Client: The target is the Activator of Hsp90 ATPase N-terminal domain-containing protein from a Marine Group I thaumarchaeote, possibly one domain of a longer chain. The binder is an 82-residue, all-helical minibinder.

Target sequence: MKPFDSFWNDLLIDLRTPKKITNWTVKKGNTGENFTAQEKNNHTILCTTPKGSEQSIPRKDFELIYENWEGYLSDRIMRKDFLPDTRFSKYTISIIHQFVN

Starting design: GFMAMLRRYLSPEDIRNLSPAVYRFLYRLYLRIRQLGELSEGQREAVGHVLQAVVRAGREGEEASVLTDDDLEDFIDIIEEQ

Folding the sequences together gives this model.
């Protein structure tokens, strides 16, 4: 996996226009439901659900999960374990899954 | 019941300081957790993490953050995924 700073900069470029993100978690796989992600400013990504909920996810949430990506994929770290630091892990995980190579 | 769940995972201070909005969200969450039936040990641990996250969200007073129906469903998903 490339360094987080490189991943983040590429992600911001890709999300300068709104993109459809498929909901995904390691336990459930693709669930069929989508949300939209777009860069809000250089430090946050705005996620909008079909029901109209909006959540602004800061860079630090992406960094936390990205740096623990192998642990998440292998079930060493679960979504409940991210909750002390972020309650938006579904959105963050789905975006990382779609943009990590 | 509901108060038993709160007392198990939250401090007395946290319970005393619940805003009406957070209290109502926790009650809706409790009803959904009850619909799951008997929980595994991992699911019970996840309930604790979820309740603390809800209280934290209500305390921090995040301007852009409102506890929504989408949040409720995702918290239930986190519990179920255990």
């Amino acid at each position: 996996m490339k360094p987080f700073d490189s991943f983040w900069n590429d992600l911001l470029i890709d999300l300068r226009t709104p993109k459809k993100i498929t909901n995904w978690t390691v336990k459930k796989g693709n669930t069929g439901e989508n949300f939209t992600a777009q860069e809000k400013n250089n430090h946050t990504i705005l996620c909008t659900t079909p029901k109209g909920s909006e959540q602004s996810i800061p860079r630090k949430d992406f960094e936390l999960i990205y740096e623990n990506w192998e642990g998440y994929l292998s079930d060493r770290i679960m979504r409940k374990d991210f909750l002390p630091d972020t309650r938006f892990s579904k959105y963050t995980i789905s975006i990382i899954h779609q943009f990590v190579n | 019941g509901f108060m038993a769940m709160l007392r198990r995972y939250l401090s007395p201070e946290d319970i005393r300081n619940l805003s009406p909005a957070v209290y109502r969200f926790l009650y809706r969450l409790y009803l959904r957790i009850r619909q799951l039936g008997e929980l595994s040990e991992g699911q019970r641990e996840a309930v604790g993490h979820v309740l603390q996250a809800v209280v934290r969200a209500g305390r921090e007073g995040e301007e852009a953050s409102v506890l929504t129906d989408d949040d409720l469903e995702d918290f239930i998903d986190i519990i179920e995924e255990q």

What does the target's site look like?

Consultant: It is a mostly basic surface with a greasy patch. The target's Lys27, Lys28, Arg79, Lys80, Arg87 and Lys90 supply positive charge, Leu83, Pro84, Phe88 and Tyr91 offer nonpolar or aromatic surface, and Ser53 and Gln55 sit on a polar strand. The binder meets it mainly with helices 4 and 6, and the starting design is the first reference. The structures are computed, and the binding verdicts rest on interface scores from those predictions, not on measurements.

Client: The first variant has two mutations: leucine in place of Ala46 on helix 4, and valine in place of Asp71 on helix 6. What happens?

Consultant: Predicted affinity decreases sharply, so the reference stays. In the reference, the binder's Ala46 packs against the target's Lys80, and Asp71 forms a salt bridge with the target's Arg87. The variant has no reliably placed interface, so its new contacts can't be read. Valine cannot pair with Arg87's charge, which may contribute, but the two mutations are not separated.

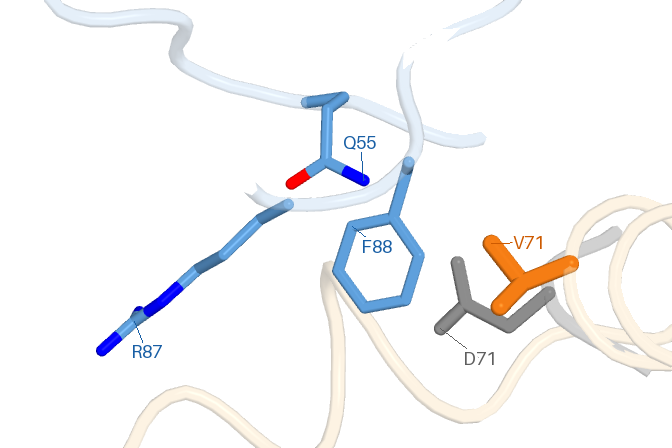
Valine in place of the binder's Asp71, with the old side chain in gray, the new one in orange and the target's Gln55, Arg87 and Phe88 in blue. Here and below, any dashes link polar atoms that lie close in one sampled model; the description keeps to bonds found in a majority of the models.

Client: Next, glutamate in place of Asp74, in the middle of helix 6. It is the same charge on a longer side chain. Does that matter?

Consultant: It does: predicted affinity increases, and Glu74 is carried forward in the new reference. Asp74 has a salt bridge with the target's Arg79 and packs on Lys90. Glu74 keeps the salt bridge, packs on Phe88 instead, and adds hydrogen bonds to Ser89 and to the backbone of Ser89 and Lys90. The extra length probably lets one acid serve several partners.

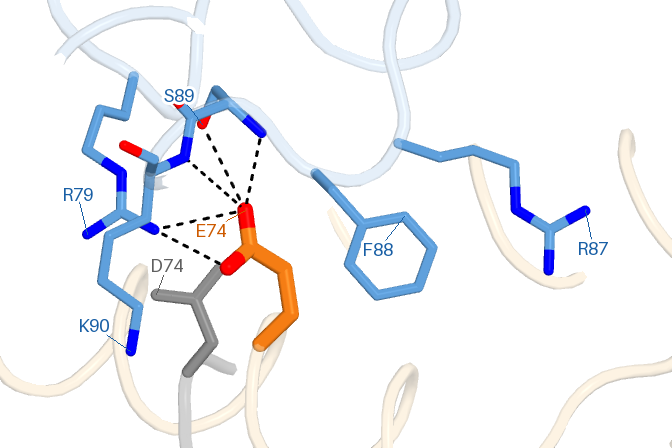
Glutamate in place of the binder's Asp74, near the target's Arg79, Arg87, Phe88, Ser89 and Lys90.

Client: What about removing side chains on helix 6, with glycine in place of Glu74 and alanine in place of Glu81?

Consultant: Predicted affinity falls a long way, and the reference is kept. It loses Glu74's network, just described, and also Glu81, which pairs with the target's Arg79, hydrogen-bonds to Thr25 and packs along Thr25, Lys27 and Lys28. No dependable pose remains to show what replaces them. Taking two negative charges away from a basic surface is a plausible cause, though the share of each is unknown.

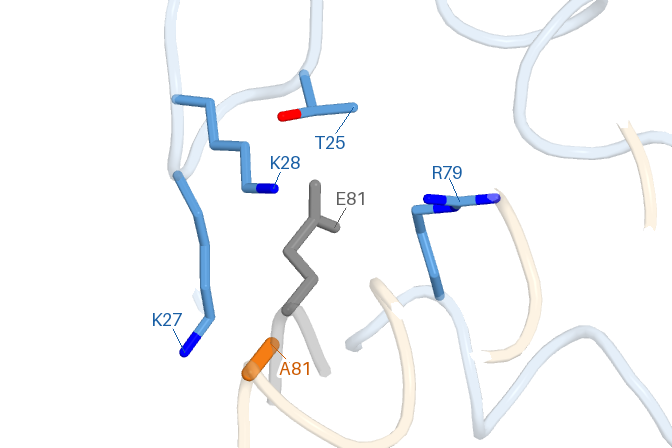
Alanine in place of the binder's Glu81, with the target's Thr25, Lys27, Lys28 and Arg79 drawn.

Client: Then tyrosine in place of Asp70, near the start of helix 6. Could an aromatic ring help there?

Consultant: Not by this prediction: affinity decreases, and the reference is unchanged. Asp70 hydrogen-bonds to the target's Ser53 and Gln55 and packs on Phe88; Tyr70 gives all that up and packs on Tyr91 alone. The contacts show the exchange, but they don't settle whether the lost polarity or the added bulk is to blame.

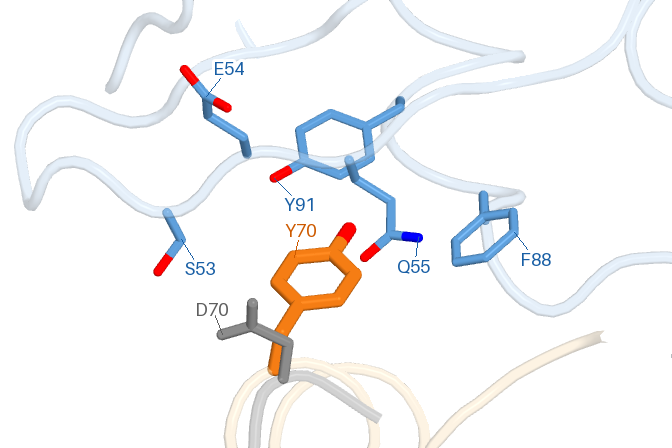
Tyrosine in place of the binder's Asp70, beside the target's Ser53, Glu54, Gln55, Phe88 and Tyr91.

Client: Now a mutation on helix 3: arginine in place of Leu36.

Consultant: Predicted affinity barely moves, and the reference remains as it was. Neither Leu36 nor Arg36 makes a lasting contact with the target, so the site itself probably feels little of the change.

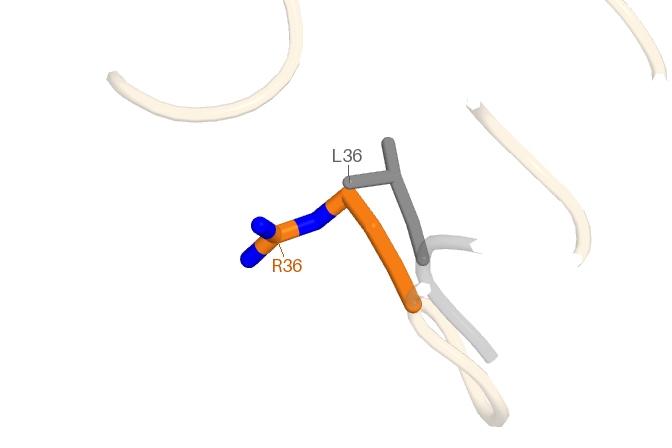
Arginine in place of the binder's Leu36, where no target residue is close enough to be drawn.

Client: The next variant changes two neighbors on helix 6: isoleucine in place of Asp70 and glutamine in place of Asp71. That costs two negative charges. How does it fare?

Consultant: Predicted affinity increases, and both mutations enter the reference. Ile70 trades Asp70's hydrogen bonds for packing on the target's Gln55 and Tyr91. Gln71 loses the salt bridge with Arg87 but hydrogen-bonds to that residue's side chain and backbone, while packing on Arg87 and Phe88. A nonpolar side chain beside Tyr91 and an amide at Arg87 look compatible with the site, though the gain belongs to the pair.

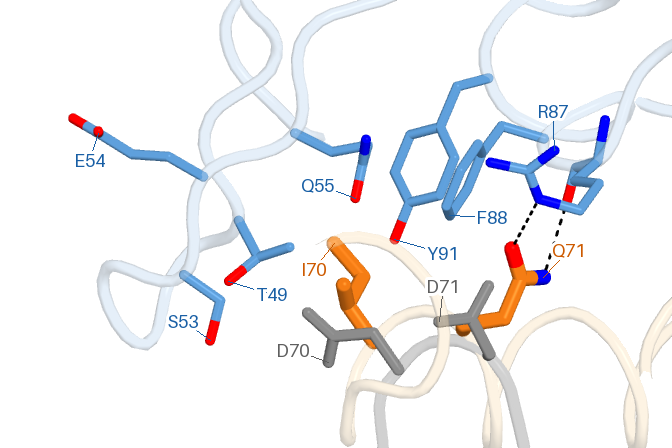
Isoleucine in place of the binder's Asp70 and glutamine in place of Asp71, near the target's Thr49, Ser53, Glu54, Gln55, Arg87, Phe88 and Tyr91.

Client: With that reference, what does arginine in place of Ile70 do?

Consultant: It lowers predicted affinity, so Ile70 stays. Arg70 gains a hydrogen bond to the target's Ser53 and packs on Phe88, but leaves Gln55 and Tyr91. Nearby, Gln71 also loses its contacts with Arg87's side chain. A charged residue seems a poorer match than a nonpolar one here, even with a new hydrogen bond.

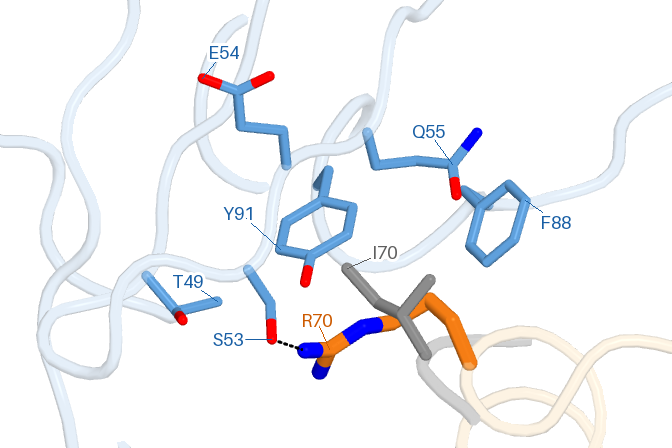
Arginine in place of the binder's Ile70, with the target's Thr49, Ser53, Glu54, Gln55, Phe88 and Tyr91 drawn.

Client: Helix 5 next: glutamate in place of Ser65. Does an acid there find the target's Arg87?

Consultant: Only just, and predicted affinity is about level with the reference, which is retained. Ser65 has no steady contact in this reference, and Glu65 merely grazes Arg87 without forming a salt bridge. Opposite charge alone apparently isn't enough at this position.

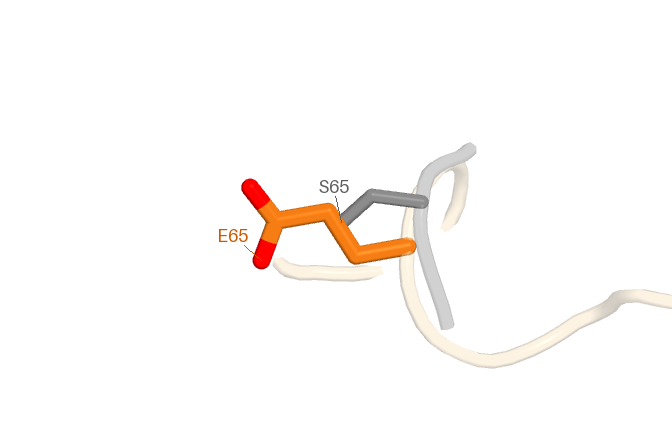
Glutamate in place of the binder's Ser65, where no target residue is close enough to be drawn.

Client: A small step now, asparagine in place of Gln71. The amide stays and the side chain gets shorter.

Consultant: Yet predicted affinity drops severely, and Gln71 is kept. Asn71 still packs on the target's Phe88, but every contact Gln71 makes with Arg87, both hydrogen bonds and packing, is gone. Since the chemical group is the same, the shorter reach is the likely reason.

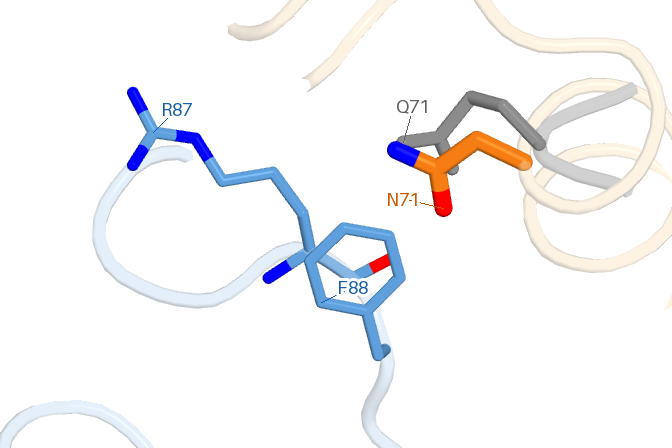
Asparagine in place of the binder's Gln71, beside the target's Arg87 and Phe88.

Client: Three mutations on helix 4 come together: isoleucine in place of Val47, alanine in place of His49 and arginine in place of Gln52.

Consultant: Predicted affinity increases, and all three join the reference. Only position 49 touches the target. His49 hydrogen-bonds to the backbone of Lys80 and packs on Lys80 and Leu83, whereas Ala49 keeps only Leu83. Elsewhere, the backbone of Ser65 gains a hydrogen bond to Arg87. The contacts don't really explain the gain, and no single mutation can claim it.

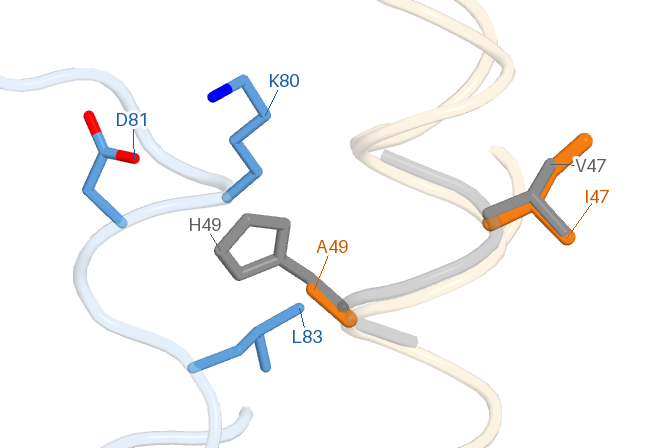
Alanine in place of the binder's His49 and isoleucine in place of Val47, near the target's Lys80, Asp81 and Leu83.

Client: Back to helix 6, with phenylalanine in place of Ile70 and lysine in place of Glu74.

Consultant: Predicted affinity collapses, and the reference holds. Ile70's packing on the target's Gln55 and Tyr91 and Glu74's many contacts, including the salt bridge with Arg79, have no trustworthy replacement in the model. Lysine puts positive charge where the target already has Arg79 and Lys90, so repulsion is a reasonable suspect. Phenylalanine's part can't be isolated.

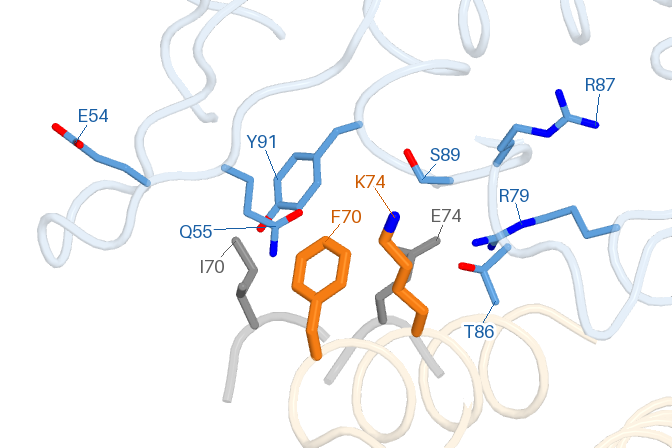
Lysine in place of the binder's Glu74 and phenylalanine in place of Ile70, with the target's Glu54, Gln55, Arg79, Thr86, Arg87, Ser89 and Tyr91 drawn.

Client: And tryptophan in place of Ala46, together with valine in place of Arg56, both on helix 4?

Consultant: Predicted affinity decreases, leaving the reference in place. Trp46 actually touches more, packing on the target's Met78, Arg79 and Lys80 where Ala46 meets only Lys80. Val56 still packs on Pro84 but, being uncharged, loses Arg56's salt bridge with Asp85. Contacts from Ala49 to Leu83 and from Ser65 to Arg87 vanish too. The lost charge pair may matter, but the mutations are not tested apart.

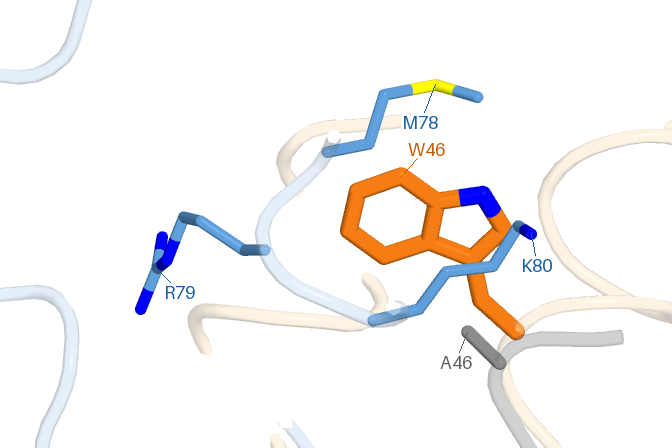
Tryptophan in place of the binder's Ala46, against the target's Met78, Arg79 and Lys80.

Client: The next variant has alanine in place of Glu45, aspartate in place of Arg56 and aspartate in place of Glu74.

Consultant: Predicted affinity decreases greatly, and none of the three is adopted. Ala45 packs on the target's Lys80 but loses the salt bridge. Asp56 has only a faint touch on Pro84 and brings negative charge toward Asp85, Arg56's former partner. Asp74 keeps Arg79, Phe88 and the backbone hydrogen bonds, but loses the Ser89 side chain and Lys90 packing. Weaker charge matching is the likely theme, with the blame shared.

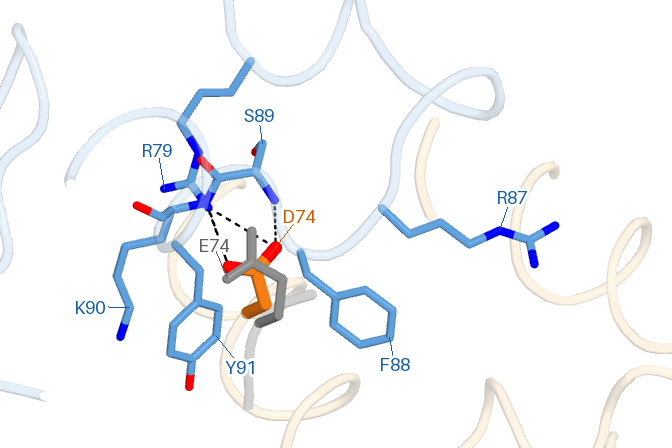
Aspartate in place of the binder's Glu74, near the target's Arg79, Arg87, Phe88, Ser89, Lys90 and Tyr91.

Client: Helix 4 again: serine in place of Gly42, arginine in place of Glu45 and lysine in place of Val50.

Consultant: This too takes predicted affinity far down, and the reference stands. Gly42 and Val50 have only marginal contact with the target's Lys80 and Leu83, while Glu45 packs on Lys80 and forms a salt bridge with it. The variant's interface is too uncertain to read. Arginine facing Lys80 would set like charges together, which may contribute, but the three mutations are tested only as a group.

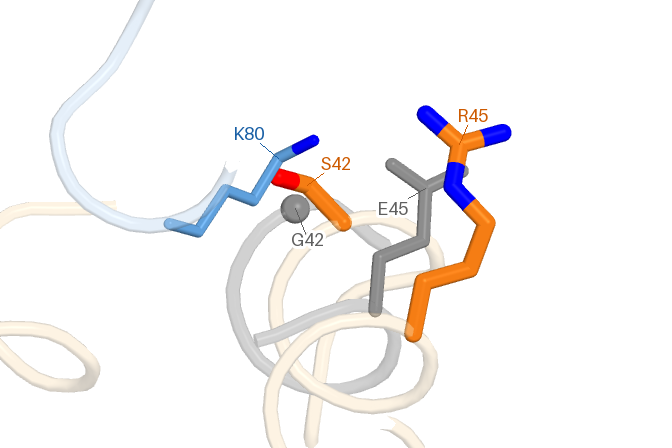
Arginine in place of the binder's Glu45 and serine in place of Gly42, with the target's Lys80 drawn.

Client: What if two helix 6 positions return to their starting residues, with aspartate in place of both Gln71 and Glu74?

Consultant: Predicted affinity decreases steeply, so Gln71 and Glu74 remain. Asp71 regains a salt bridge with the target's Arg87 but loses Gln71's hydrogen bonds. Asp74 keeps its salt bridge with Arg79 and hydrogen bonds to the backbone, but not the Ser89 side chain or Lys90 packing. Charge seems unable to make up for the shorter side chains, though the two effects are merged.

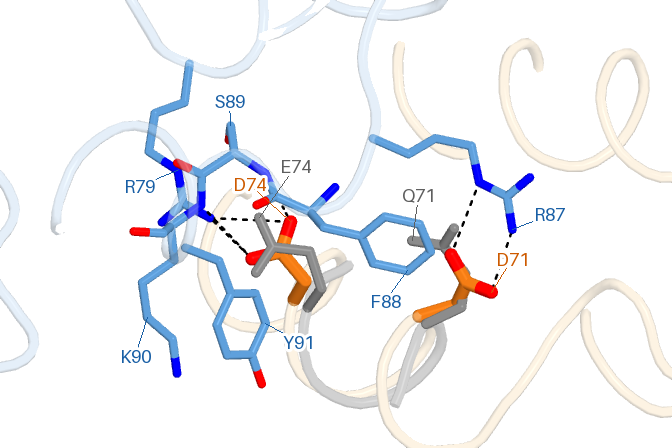
Aspartate in place of both the binder's Glu74 and Gln71, near the target's Arg79, Arg87, Phe88, Ser89, Lys90 and Tyr91.

Client: Another triple: valine in place of Ala46, threonine in place of Ser65 and glutamine in place of Glu81.

Consultant: Predicted affinity is much lower, and the reference is unchanged. Val46 still packs on the target's Lys80. Thr65 loses Ser65's hydrogen bonds to Arg87. Gln81 hydrogen-bonds to Thr25 and Arg79, but a neutral amide cannot keep the salt bridge with Arg79, and packing on Lys27 goes as well. That lost charge is a plausible factor, not an isolated one.

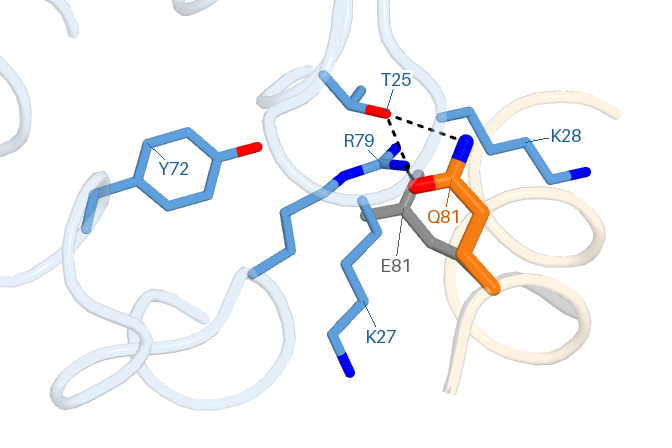
Glutamine in place of the binder's Glu81, beside the target's Thr25, Lys27, Lys28, Tyr72 and Arg79.

Client: On helix 3, leucine in place of Ile33?

Consultant: Predicted affinity is essentially unchanged, and Ile33 is retained. Neither residue has a steady contact with the target, and the two are similar in size and polarity, so a flat result is unsurprising.

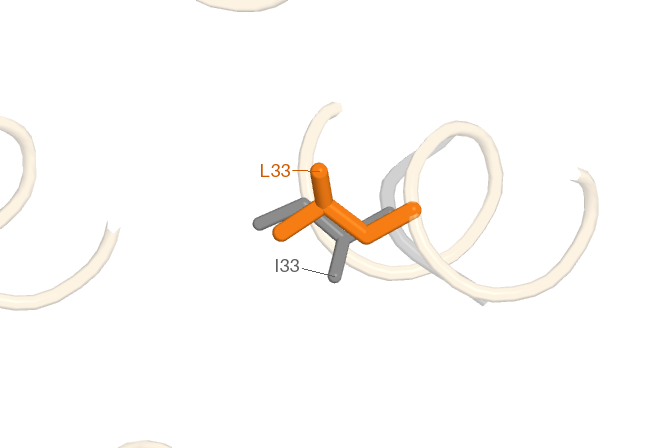
Leucine in place of the binder's Ile33, where no target residue is close enough to be drawn.

Client: Last, alanine in place of Ser65 on helix 5.

Consultant: Again there is no meaningful change in predicted affinity, and Ser65 stays. In this reference, Ser65 hydrogen-bonds to the target's Arg87 through both backbone and side chain; Ala65 only skims it. Those bonds therefore look dispensable in the prediction.

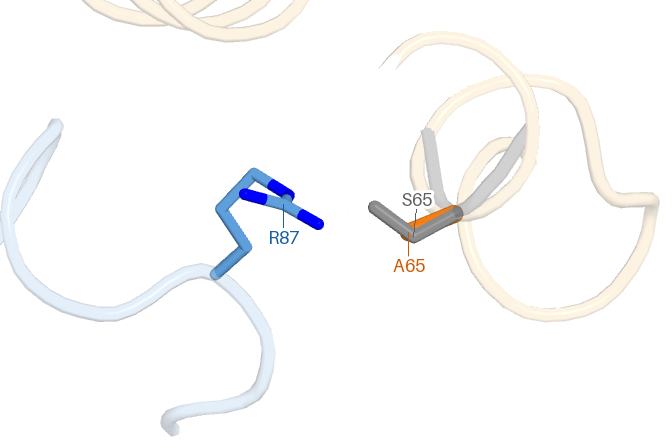
Alanine in place of the binder's Ser65, with the target's Arg87 drawn.

Client: So which design finishes best?

Consultant: The reference set by the helix 4 triple. It carries Ile47, Ala49, Arg52, Ile70, Gln71 and Glu74, and its predicted affinity is far above that of the starting design.

Final design: GFMAMLRRYLSPEDIRNLSPAVYRFLYRLYLRIRQLGELSEGQREAIGAVLRAVVRAGREGEEASVLTDIQLEEFIDIIEEQ

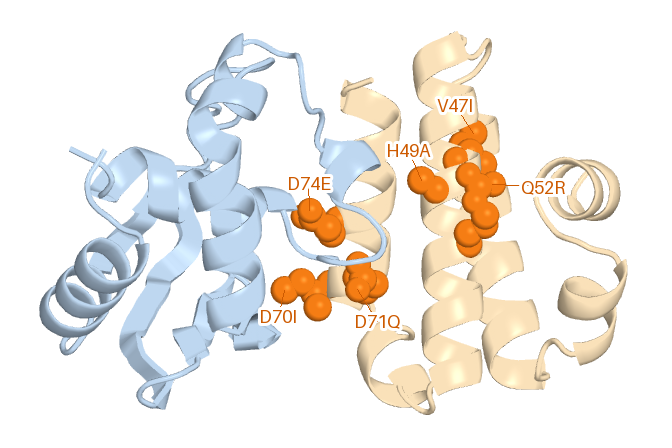
The whole final complex, with the target in pale blue, the binder in pale orange and the side chains that differ from the start as orange spheres.

Client: What does this target want from a binder?

Consultant: The predictions favor a helix 6 that matches the basic surface with side chains of the right length. Position 74 wants glutamate: aspartate is the weaker choice in the direct comparison, and glycine and lysine appear only in variants that fall sharply. Position 71 wants glutamine, long enough to reach the target's Arg87; asparagine alone is costly. Position 70 favors isoleucine beside Gln55 and Tyr91. Arginine is worse there, tyrosine does poorly in an earlier reference, and phenylalanine is tested only alongside Lys74.

Around these, acids at 45 and 81 suit the target's Lys80 and Arg79, and Arg56 suits Asp85. Those preferences are less certain, because every test of them combines mutations. The same doubt covers Ala46, although leucine, tryptophan and valine all appear in losing variants. Position 65 tolerates glutamate or alanine, and positions 33 and 36, away from the target, tolerate the changes tried.

What to avoid, then, is shortening the side chains at 71 and 74, placing positive charge against the target's lysines and arginines, and counting contacts as if more were always better.